# Side-chain preferences of a minibinder against SsgB

A tryptophan on a β-strand marks the binding site on the sporulation-specific cell division protein SsgB, between an arginine-bearing loop and a loop with paired prolines. A 74-residue minibinder was modelled against this surface, meeting it with its first strand and second helix. All structures and effects on binding described here came from computation rather than experiment.

Target sequence: MSQQPWARSDEDPLTLDVTLHNLFAPPENASVPCRFTFDPADPFSVRLDLMTPSAPRISWVIGRDLLTQGTEGLSGEADVKVWPSRRHDDTPFLYLRLERTYASAAFMTELAPIRAWLERTYDLVPRGGESRLVDWDALACCLLPPR

Starting binder: GIGMSITVTTNSKGQRVVTITVTVSRSIYESRSEESRRRIQDAIDAARDLADELKDKDKDGNVVPVVVVVIEDD

Predicted starting complex, target first:
């Protein structure tokens, strides 16, 4: 029975559903349902889907380590900035600023669910273990000419 | 409404001045609702926290973060 060398991980993607508070939007549009998705087959990245009922779905791809670093201090650059709140009298928040050529938005969400979810992604695929999810034996088979 | 912009200029000492501008429309600023006040405060807090993070990353003292709140007439 032949292997399928492009076949990927047995594991389902890991998701987190949260509400982002859009700092720029008026109150009727300020609460944005959002889904973070981590796929072990692409362990360097996290996908953020903004789920608005009246607009096309908007998706961002954010480095997993960039987002994780952002839970502890300012991370990212021009298009994506992530930084934690500095207040310690309340529930800590995470800020995300997303920019495109014609638009920018800044969001706020509770830090703890994000941090806990990221820990789950690292339980699934640890730092430095990302290359072990590539099936090197299947890849080697694909590199050998069949005829 | 409410907005945040980030601009970078250079001062006479050669330092990079990073201005984080929170813009608030007059109507929102003069609203008496608790929700509007919270929105304004949340935006200002995000900007202040960003300025503090920029200051912490600045090993050489070459970055001057500044938060400015601007009330915008319609």
């Amino acid at each position: 029975m032949s292997q399928q060398p492009w076949a990927r991980s047995d594991e389902d993607p890991l998701t987190l559903d949260v509400t982002l508070h859009n700092l720029f939007a008026p109150p009727e549009n300020a609460s944005v349902p959002c889904r973070f998705t981590f796929d072990p087959a692409d362990p360097f990245s996290v996908r953020l889907d903004l789920m608005t009922p009246s607009a096309p779905r908007i998706s961002w791809v954010i480095g997993r380590d960039l987002l994780t670093q952002g839970t502890e201090g300012l991370s990212g650059e021009a298009d994506v900035k992530v930084w934690p709140s500095r207040r310690h009298d309340d529930t800590p928040f995470l800020y995300l600023r997303l920019e495109r050529t014609y638009a920018s938005a800044a969001f706020m969400t509770e830090l703890a669910p994000i941090r806990a979810w990221l820990e789950r992604t690292y339980d699934l695929v640890p730092r430095g273990g990302e290359s072990r999810l590539v099936d090197w034996d299947a890849l080697a088979c694909c590199l050998l000419p069949p005829r | 409404g409410i907005g945040m912009s980030i601009t970078v200029t250079t001062n006479s000492k050669g330092q990079r001045v990073v201005t984080i501008t929170v813009t608030v429309s007059r109507s929102i600023y003069e609203s008496r609702s608790e929700e509007s006040r919270r929105r304004i405060q949340d935006a200002i807090d995000a900007a202040r926290d960003l300025a503090d993070e920029l200051k912490d990353k600045d090993k050489d003292g070459n970055v001057v973060p500044v938060v400015v709140v601007v009330i915008e007439d319609d």

Each trial was made on, and compared with, the working design, meaning the best one up to that point. Residues belong to the binder unless assigned to the target.

## The middle of the second helix

Trial 1 combined A46→L/D49→H. A46 lay against target Y95 and hydrogen-bonded through its backbone to target W83, while D49 hydrogen-bonded to target Y95 and the backbone of target R86. The pair was predicted to be strongly deleterious. The variant could not be placed reliably on the target, perhaps because leucine crowded a tight space, histidine disrupted the hydrogen bonds, or both.

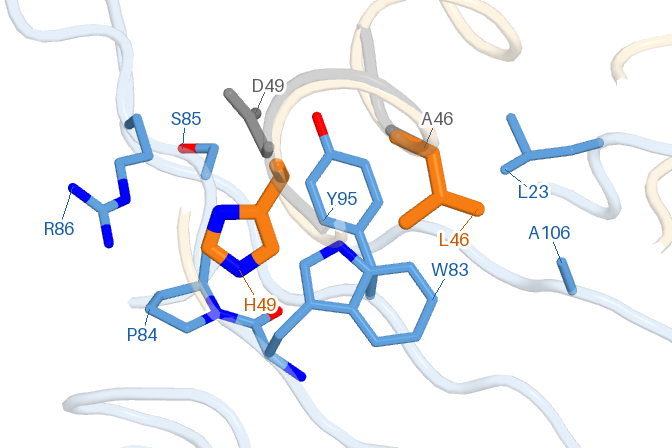
A46→L/D49→H is overlaid on the earlier complex near target W83, R86 and Y95, with old side chains gray, new ones orange and target residues blue. Dashes in these pictures mark polar contacts in a single prediction; the text counts only contacts that most of the models share.

Trial 2 made the single mutation D42→Y, replacing an aspartate that rested on target M108. It was computed to be favorable and entered the working design. Tyrosine kept that contact and also reached target H88. An aromatic ring probably suits the nonpolar methionine better than a carboxylate, which is costly to withdraw from water.

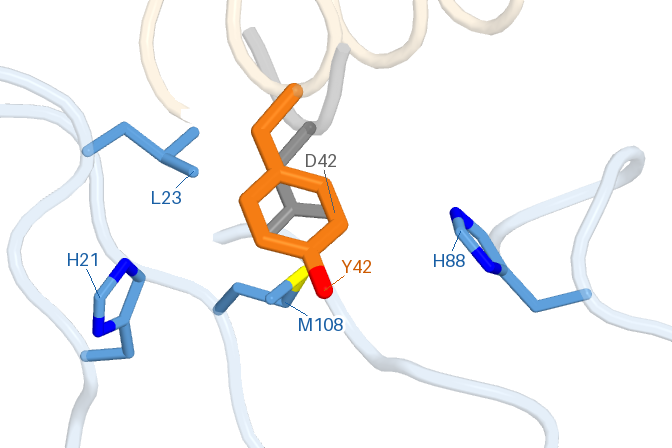
D42→Y is shown with target H21, L23, H88 and M108.

Trial 3 introduced S5→T/A46→L, changing a strand serine that grazed target R97 and the alanine beside target W83 and Y95. Predicted affinity was far lower, and no dependable binding mode emerged. Since the serine mutation was conservative and peripheral, the bulk of leucine was the likelier cause.

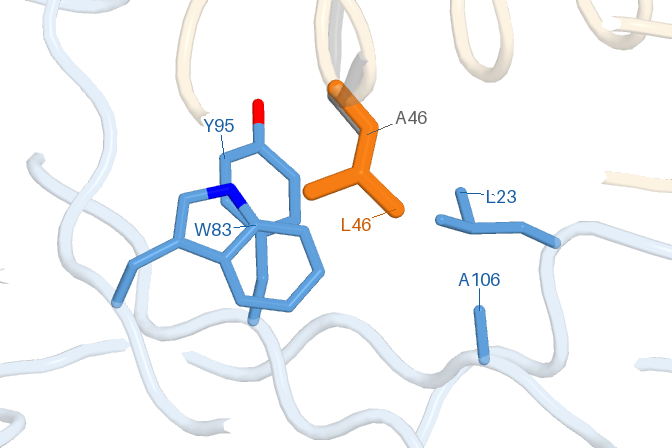
A46→L is overlaid on the earlier complex among target L23, W83, Y95 and A106.

## The two ends of the helix

Trial 4 tested R39→K/E53→R. R39 hydrogen-bonded to the backbone of target F24 and A25. E53 formed a salt bridge with target R86 and a hydrogen bond to the backbone of target L74. The variant was a much poorer predicted binder, with no well-defined position on SsgB. Reversing the charge next to a target arginine plausibly turned attraction into repulsion, although the shorter lysine may have contributed.

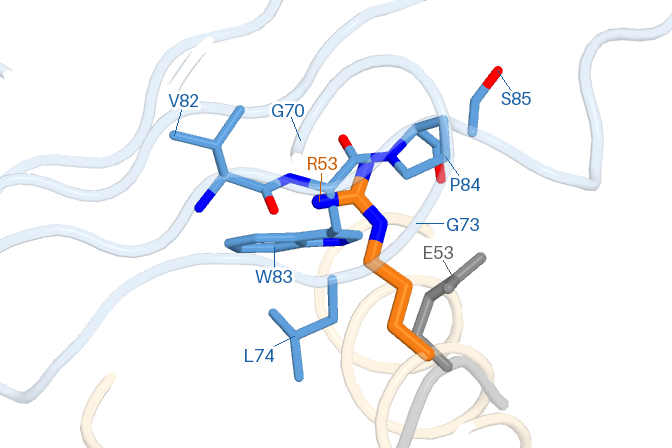
E53→R is overlaid on the earlier complex beside target G73, L74, W83 and P84.

In trial 5, R39→M/K57→F replaced the same arginine and a lysine lying against target L74. This was expected to reduce affinity sharply. M39 touched target P26 and P27, but F57 found no lasting partner. The binder also shifted, separating I6 from target K81 and R97, and D45 from target R87. These wider losses may explain the result, but could not be traced to either mutation.

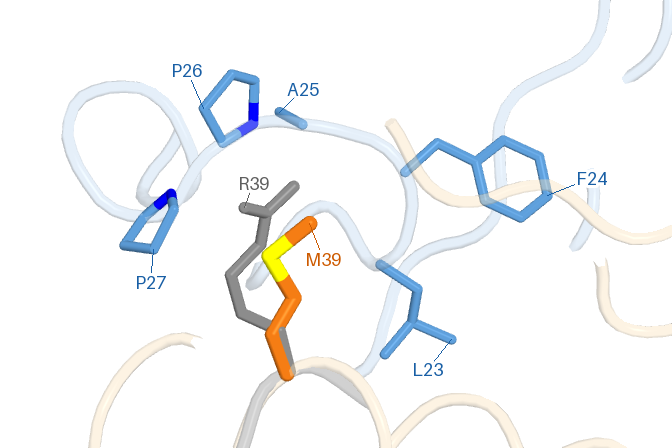
R39→M is shown near target F24, A25, P26 and P27, with the old binder superimposed on the new placement.

Trial 6 paired R39→Y/L50→M, at the arginine beside target P27 and a leucine contacting target L74 and W83. Predicted affinity was higher, and both mutations were carried forward. Y39 hydrogen-bonded to target H21 and lay across target L23, P27 and A30, while M50 kept the leucine's partners. The ring's fit to this largely nonpolar patch probably outweighed some lost packing at E53 and K57, though the methionine's share was not separated.

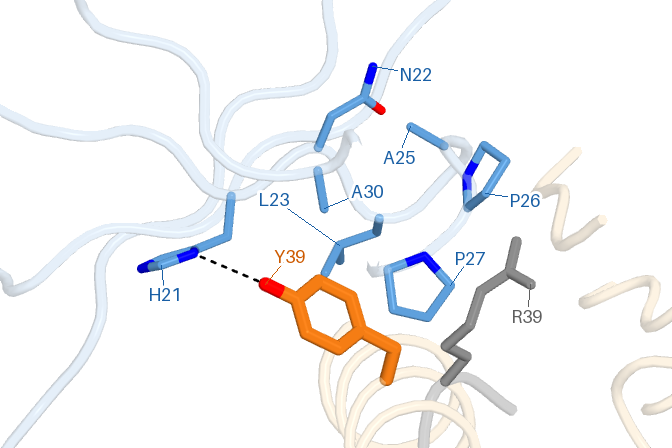
R39→Y is shown with target H21, L23, P27 and A30.

## The first strand and the late helical turns

Trial 7 made M4→N/S5→A. M4 touched target F24 and hydrogen-bonded through its backbone to target R97, which S5 only brushed. The change was predicted to be about neutral and was not kept. N4 still contacted target F24 and hydrogen-bonded to target R97, A5 remained marginal, and I2 gained contact with target F24. Retaining the same partners may explain this tolerance.

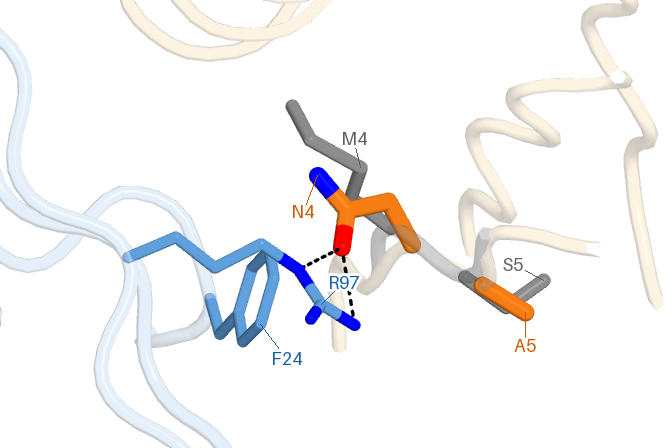
M4→N/S5→A is shown beside target F24 and R97.

Trial 8 introduced G3→W/K57→W. G3 had made slight contact with target F24, and K57 by then hydrogen-bonded to the backbone of target L74. The pair was computed to be highly unfavorable, leaving the binder's placement uncertain. Either large ring might have been hard to accommodate, and replacing glycine also restricts backbone freedom.

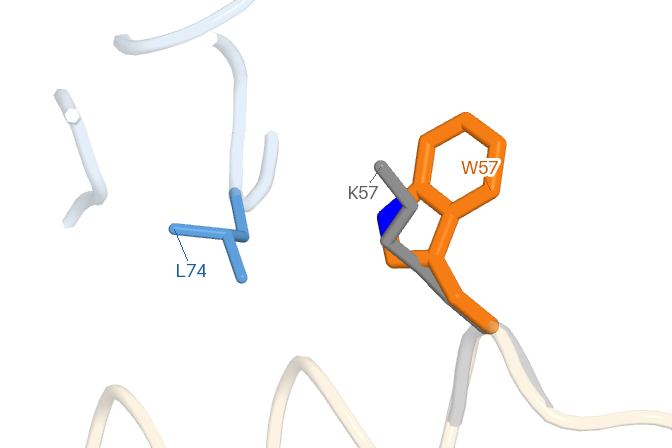
K57→W is overlaid on the earlier complex next to target L74.

Trial 9 joined A46→L/E53→R, altering the alanine against target Y95 and the glutamate paired with target R86. A large loss of affinity was predicted, and no credible complex was obtained. Crowding and charge repulsion were both plausible, and either might have sufficed.

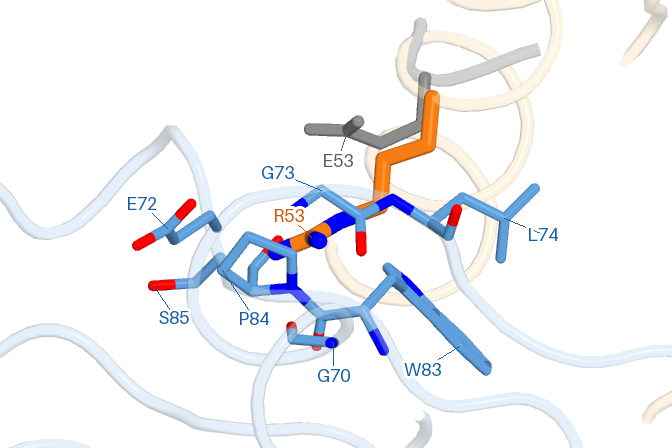
E53→R is overlaid on the earlier complex near target E72, G73, L74 and W83.

## Contacts with the proline and arginine loops

Trial 10 tested S36→D/Y39→R. S36 scarcely reached target P27, whereas Y39 contacted target H21, L23, P27 and A30. This variant was a poorer predicted binder. D36 stayed peripheral, and the restored arginine touched target P26 and P27 and hydrogen-bonded to the backbone of target A25. It lacked the tyrosine's other partners, suggesting that the ring's broader coverage mattered.

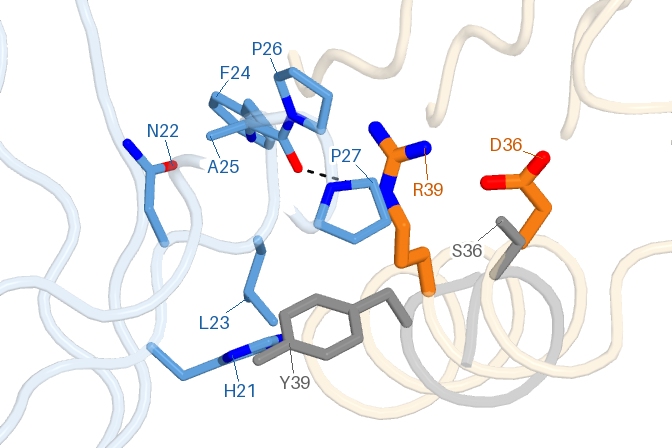
S36→D/Y39→R is shown along the target segment from H21 to P27.

Trial 11 made E53→K alone. The glutamate lay against target G73 and L74, hydrogen-bonding to the latter's backbone and pairing with target R86. The mutation was predicted to be severely deleterious, and the binder had no reliable placement. Lysine can neither accept a hydrogen bond from a backbone amide nor form a salt bridge with arginine, limitations that would also fit the variants containing E53→R.

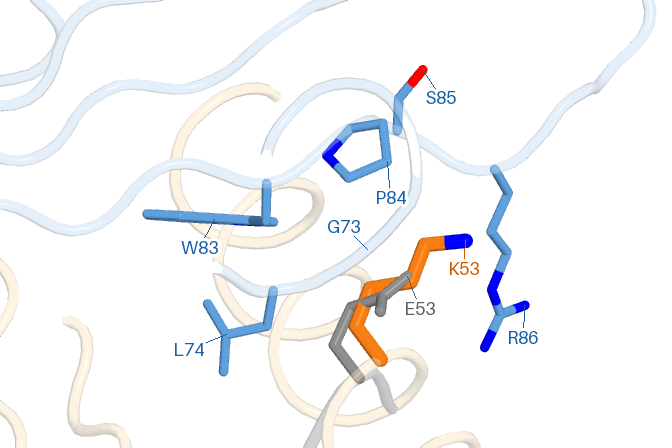
E53→K is shown with target G73, L74, W83 and R86.

In trial 12, E35→A/S36→Y changed a glutamate resting on target P27 and the serine at that proline's edge. The combination was expected to enhance affinity and became the working design. A35 preserved its contact, and Y36 lay against target P26 and P27. Aromatic rings stack well on proline, offering a likely explanation, although removing the glutamate may also have helped.

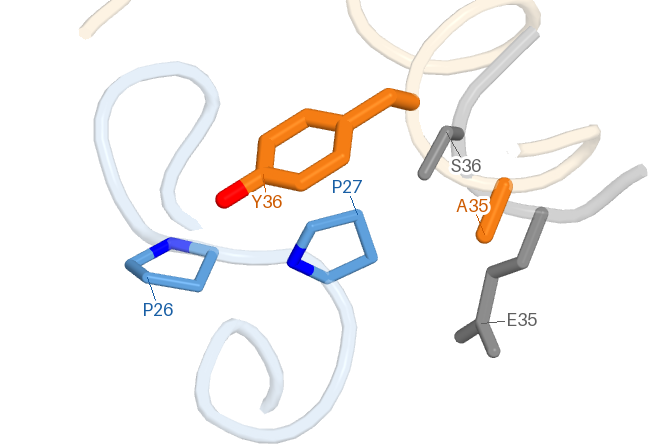
E35→A/S36→Y is shown beside target P26 and P27.

Trial 13 made Y39→R/Y42→R. Both tyrosines now touched target L23, with Y39 also on target P27 and A30, and Y42 on target M108. Predicted affinity was lower. R39 hydrogen-bonded to the backbone of target F24 and A25, and R42 still reached target M108, but neither contacted target L23. The added polar bonds apparently did not compensate for the lost aromatic packing.

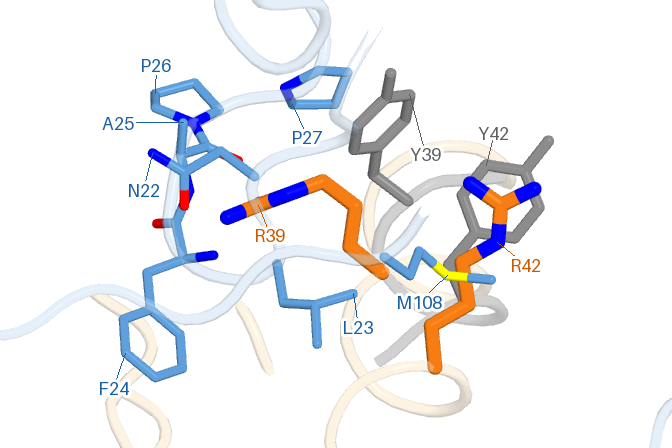
Y39→R/Y42→R is shown with target L23, F24, A25, P27 and M108.

Trial 14 examined D49→W. The aspartate hydrogen-bonded to target Y95 and the backbone of target R86, and now formed a salt bridge with target R87. Its replacement was computed to be very unfavorable, yielding no trustworthy arrangement of the two proteins. Tryptophan lacks the carboxylate behind those interactions and was probably also too large.

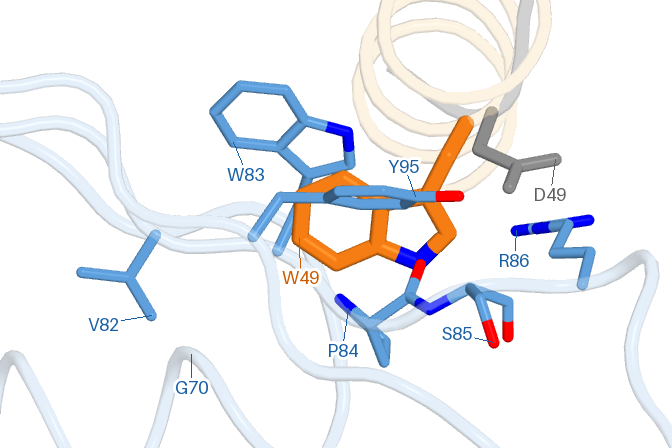
D49→W is overlaid on the earlier complex among target W83, S85, R86 and Y95.

## The edges of the interface

Trial 15 combined E53→R/K57→G, replacing two residues that hydrogen-bonded to the backbone of target L74. The result was a far poorer predicted binder. Neither new residue held a consistent contact, and the binder moved, breaking the interactions of R48, D49 and D52 with target R87. Charge reversal was again the likely cause, possibly compounded by glycine loosening the helix.

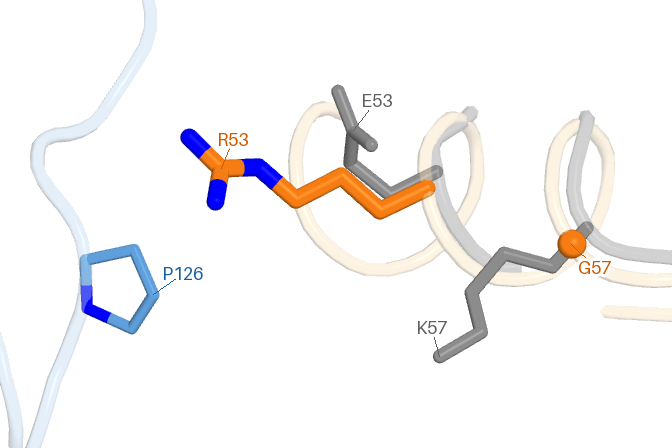
E53→R/K57→G is shown with target P126, the old binder being superimposed on the new placement.

Trial 16 tested M4→W/D52→E. M4 contacted target F24 and R97, while D52 lay on target R86 and formed a salt bridge with target R87. The pair was predicted to be deleterious. W4 reached target W83 as well, and Y36 gained a hydrogen bond to target E28. However, position 4 lost its backbone hydrogen bond, E52 lacked the salt bridge, Y39 and Y42 left target L23, and R48 no longer lay against target R87. These losses presumably outweighed the gains.

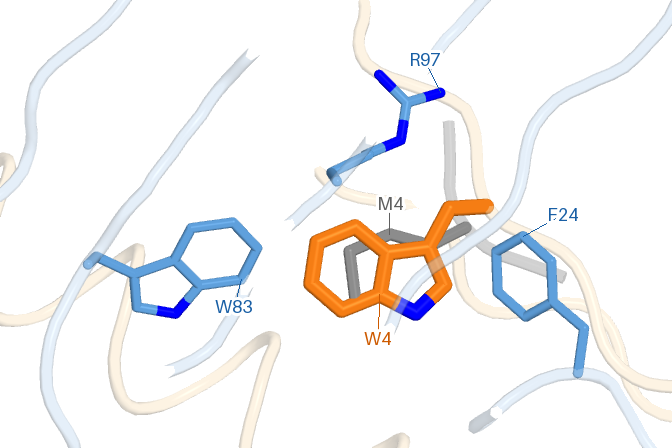
M4→W is shown with target F24, W83 and R97.

## The whole interface

The best design came from trial 12 and carried E35→A/S36→Y/R39→Y/D42→Y/L50→M. It was a far better predicted binder than the start, and its interface was modelled with confidence.

Final binder: GIGMSITVTTNSKGQRVVTITVTVSRSIYESRSEAYRRYIQYAIDAARDMADELKDKDKDGNVVPVVVVVIEDD

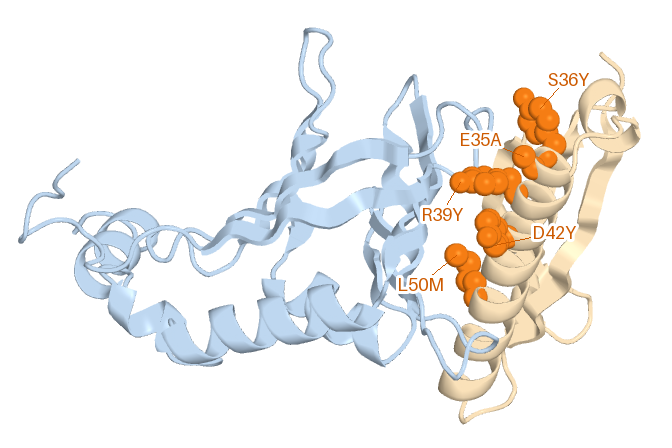
The final complex is shown with the target pale blue, the binder pale orange and side chains that differ from the start as orange spheres.

The predictions favor a helix that is aromatic toward one end and acidic toward the other. Tyrosines at binder positions 36, 39 and 42 cover target L23, P26, P27, A30 and M108, although only Y42 was introduced alone. D49 and E53 supply carboxylates to the target's backbone and arginines, supported by salt bridges from D52 and D56. Between these regions, position 46 appears to need a small side chain, and a nonpolar residue at 50 covers target L74 and W83. On the strand, methionine or asparagine at 4 maintains contact with target F24 and R97.

The predictions argue most directly against positive charge at 53 and tryptophan at 49. Paired mutations also suggest avoiding leucine at 46, large aromatics at 57, and arginine in place of the tyrosines at 39 and 42.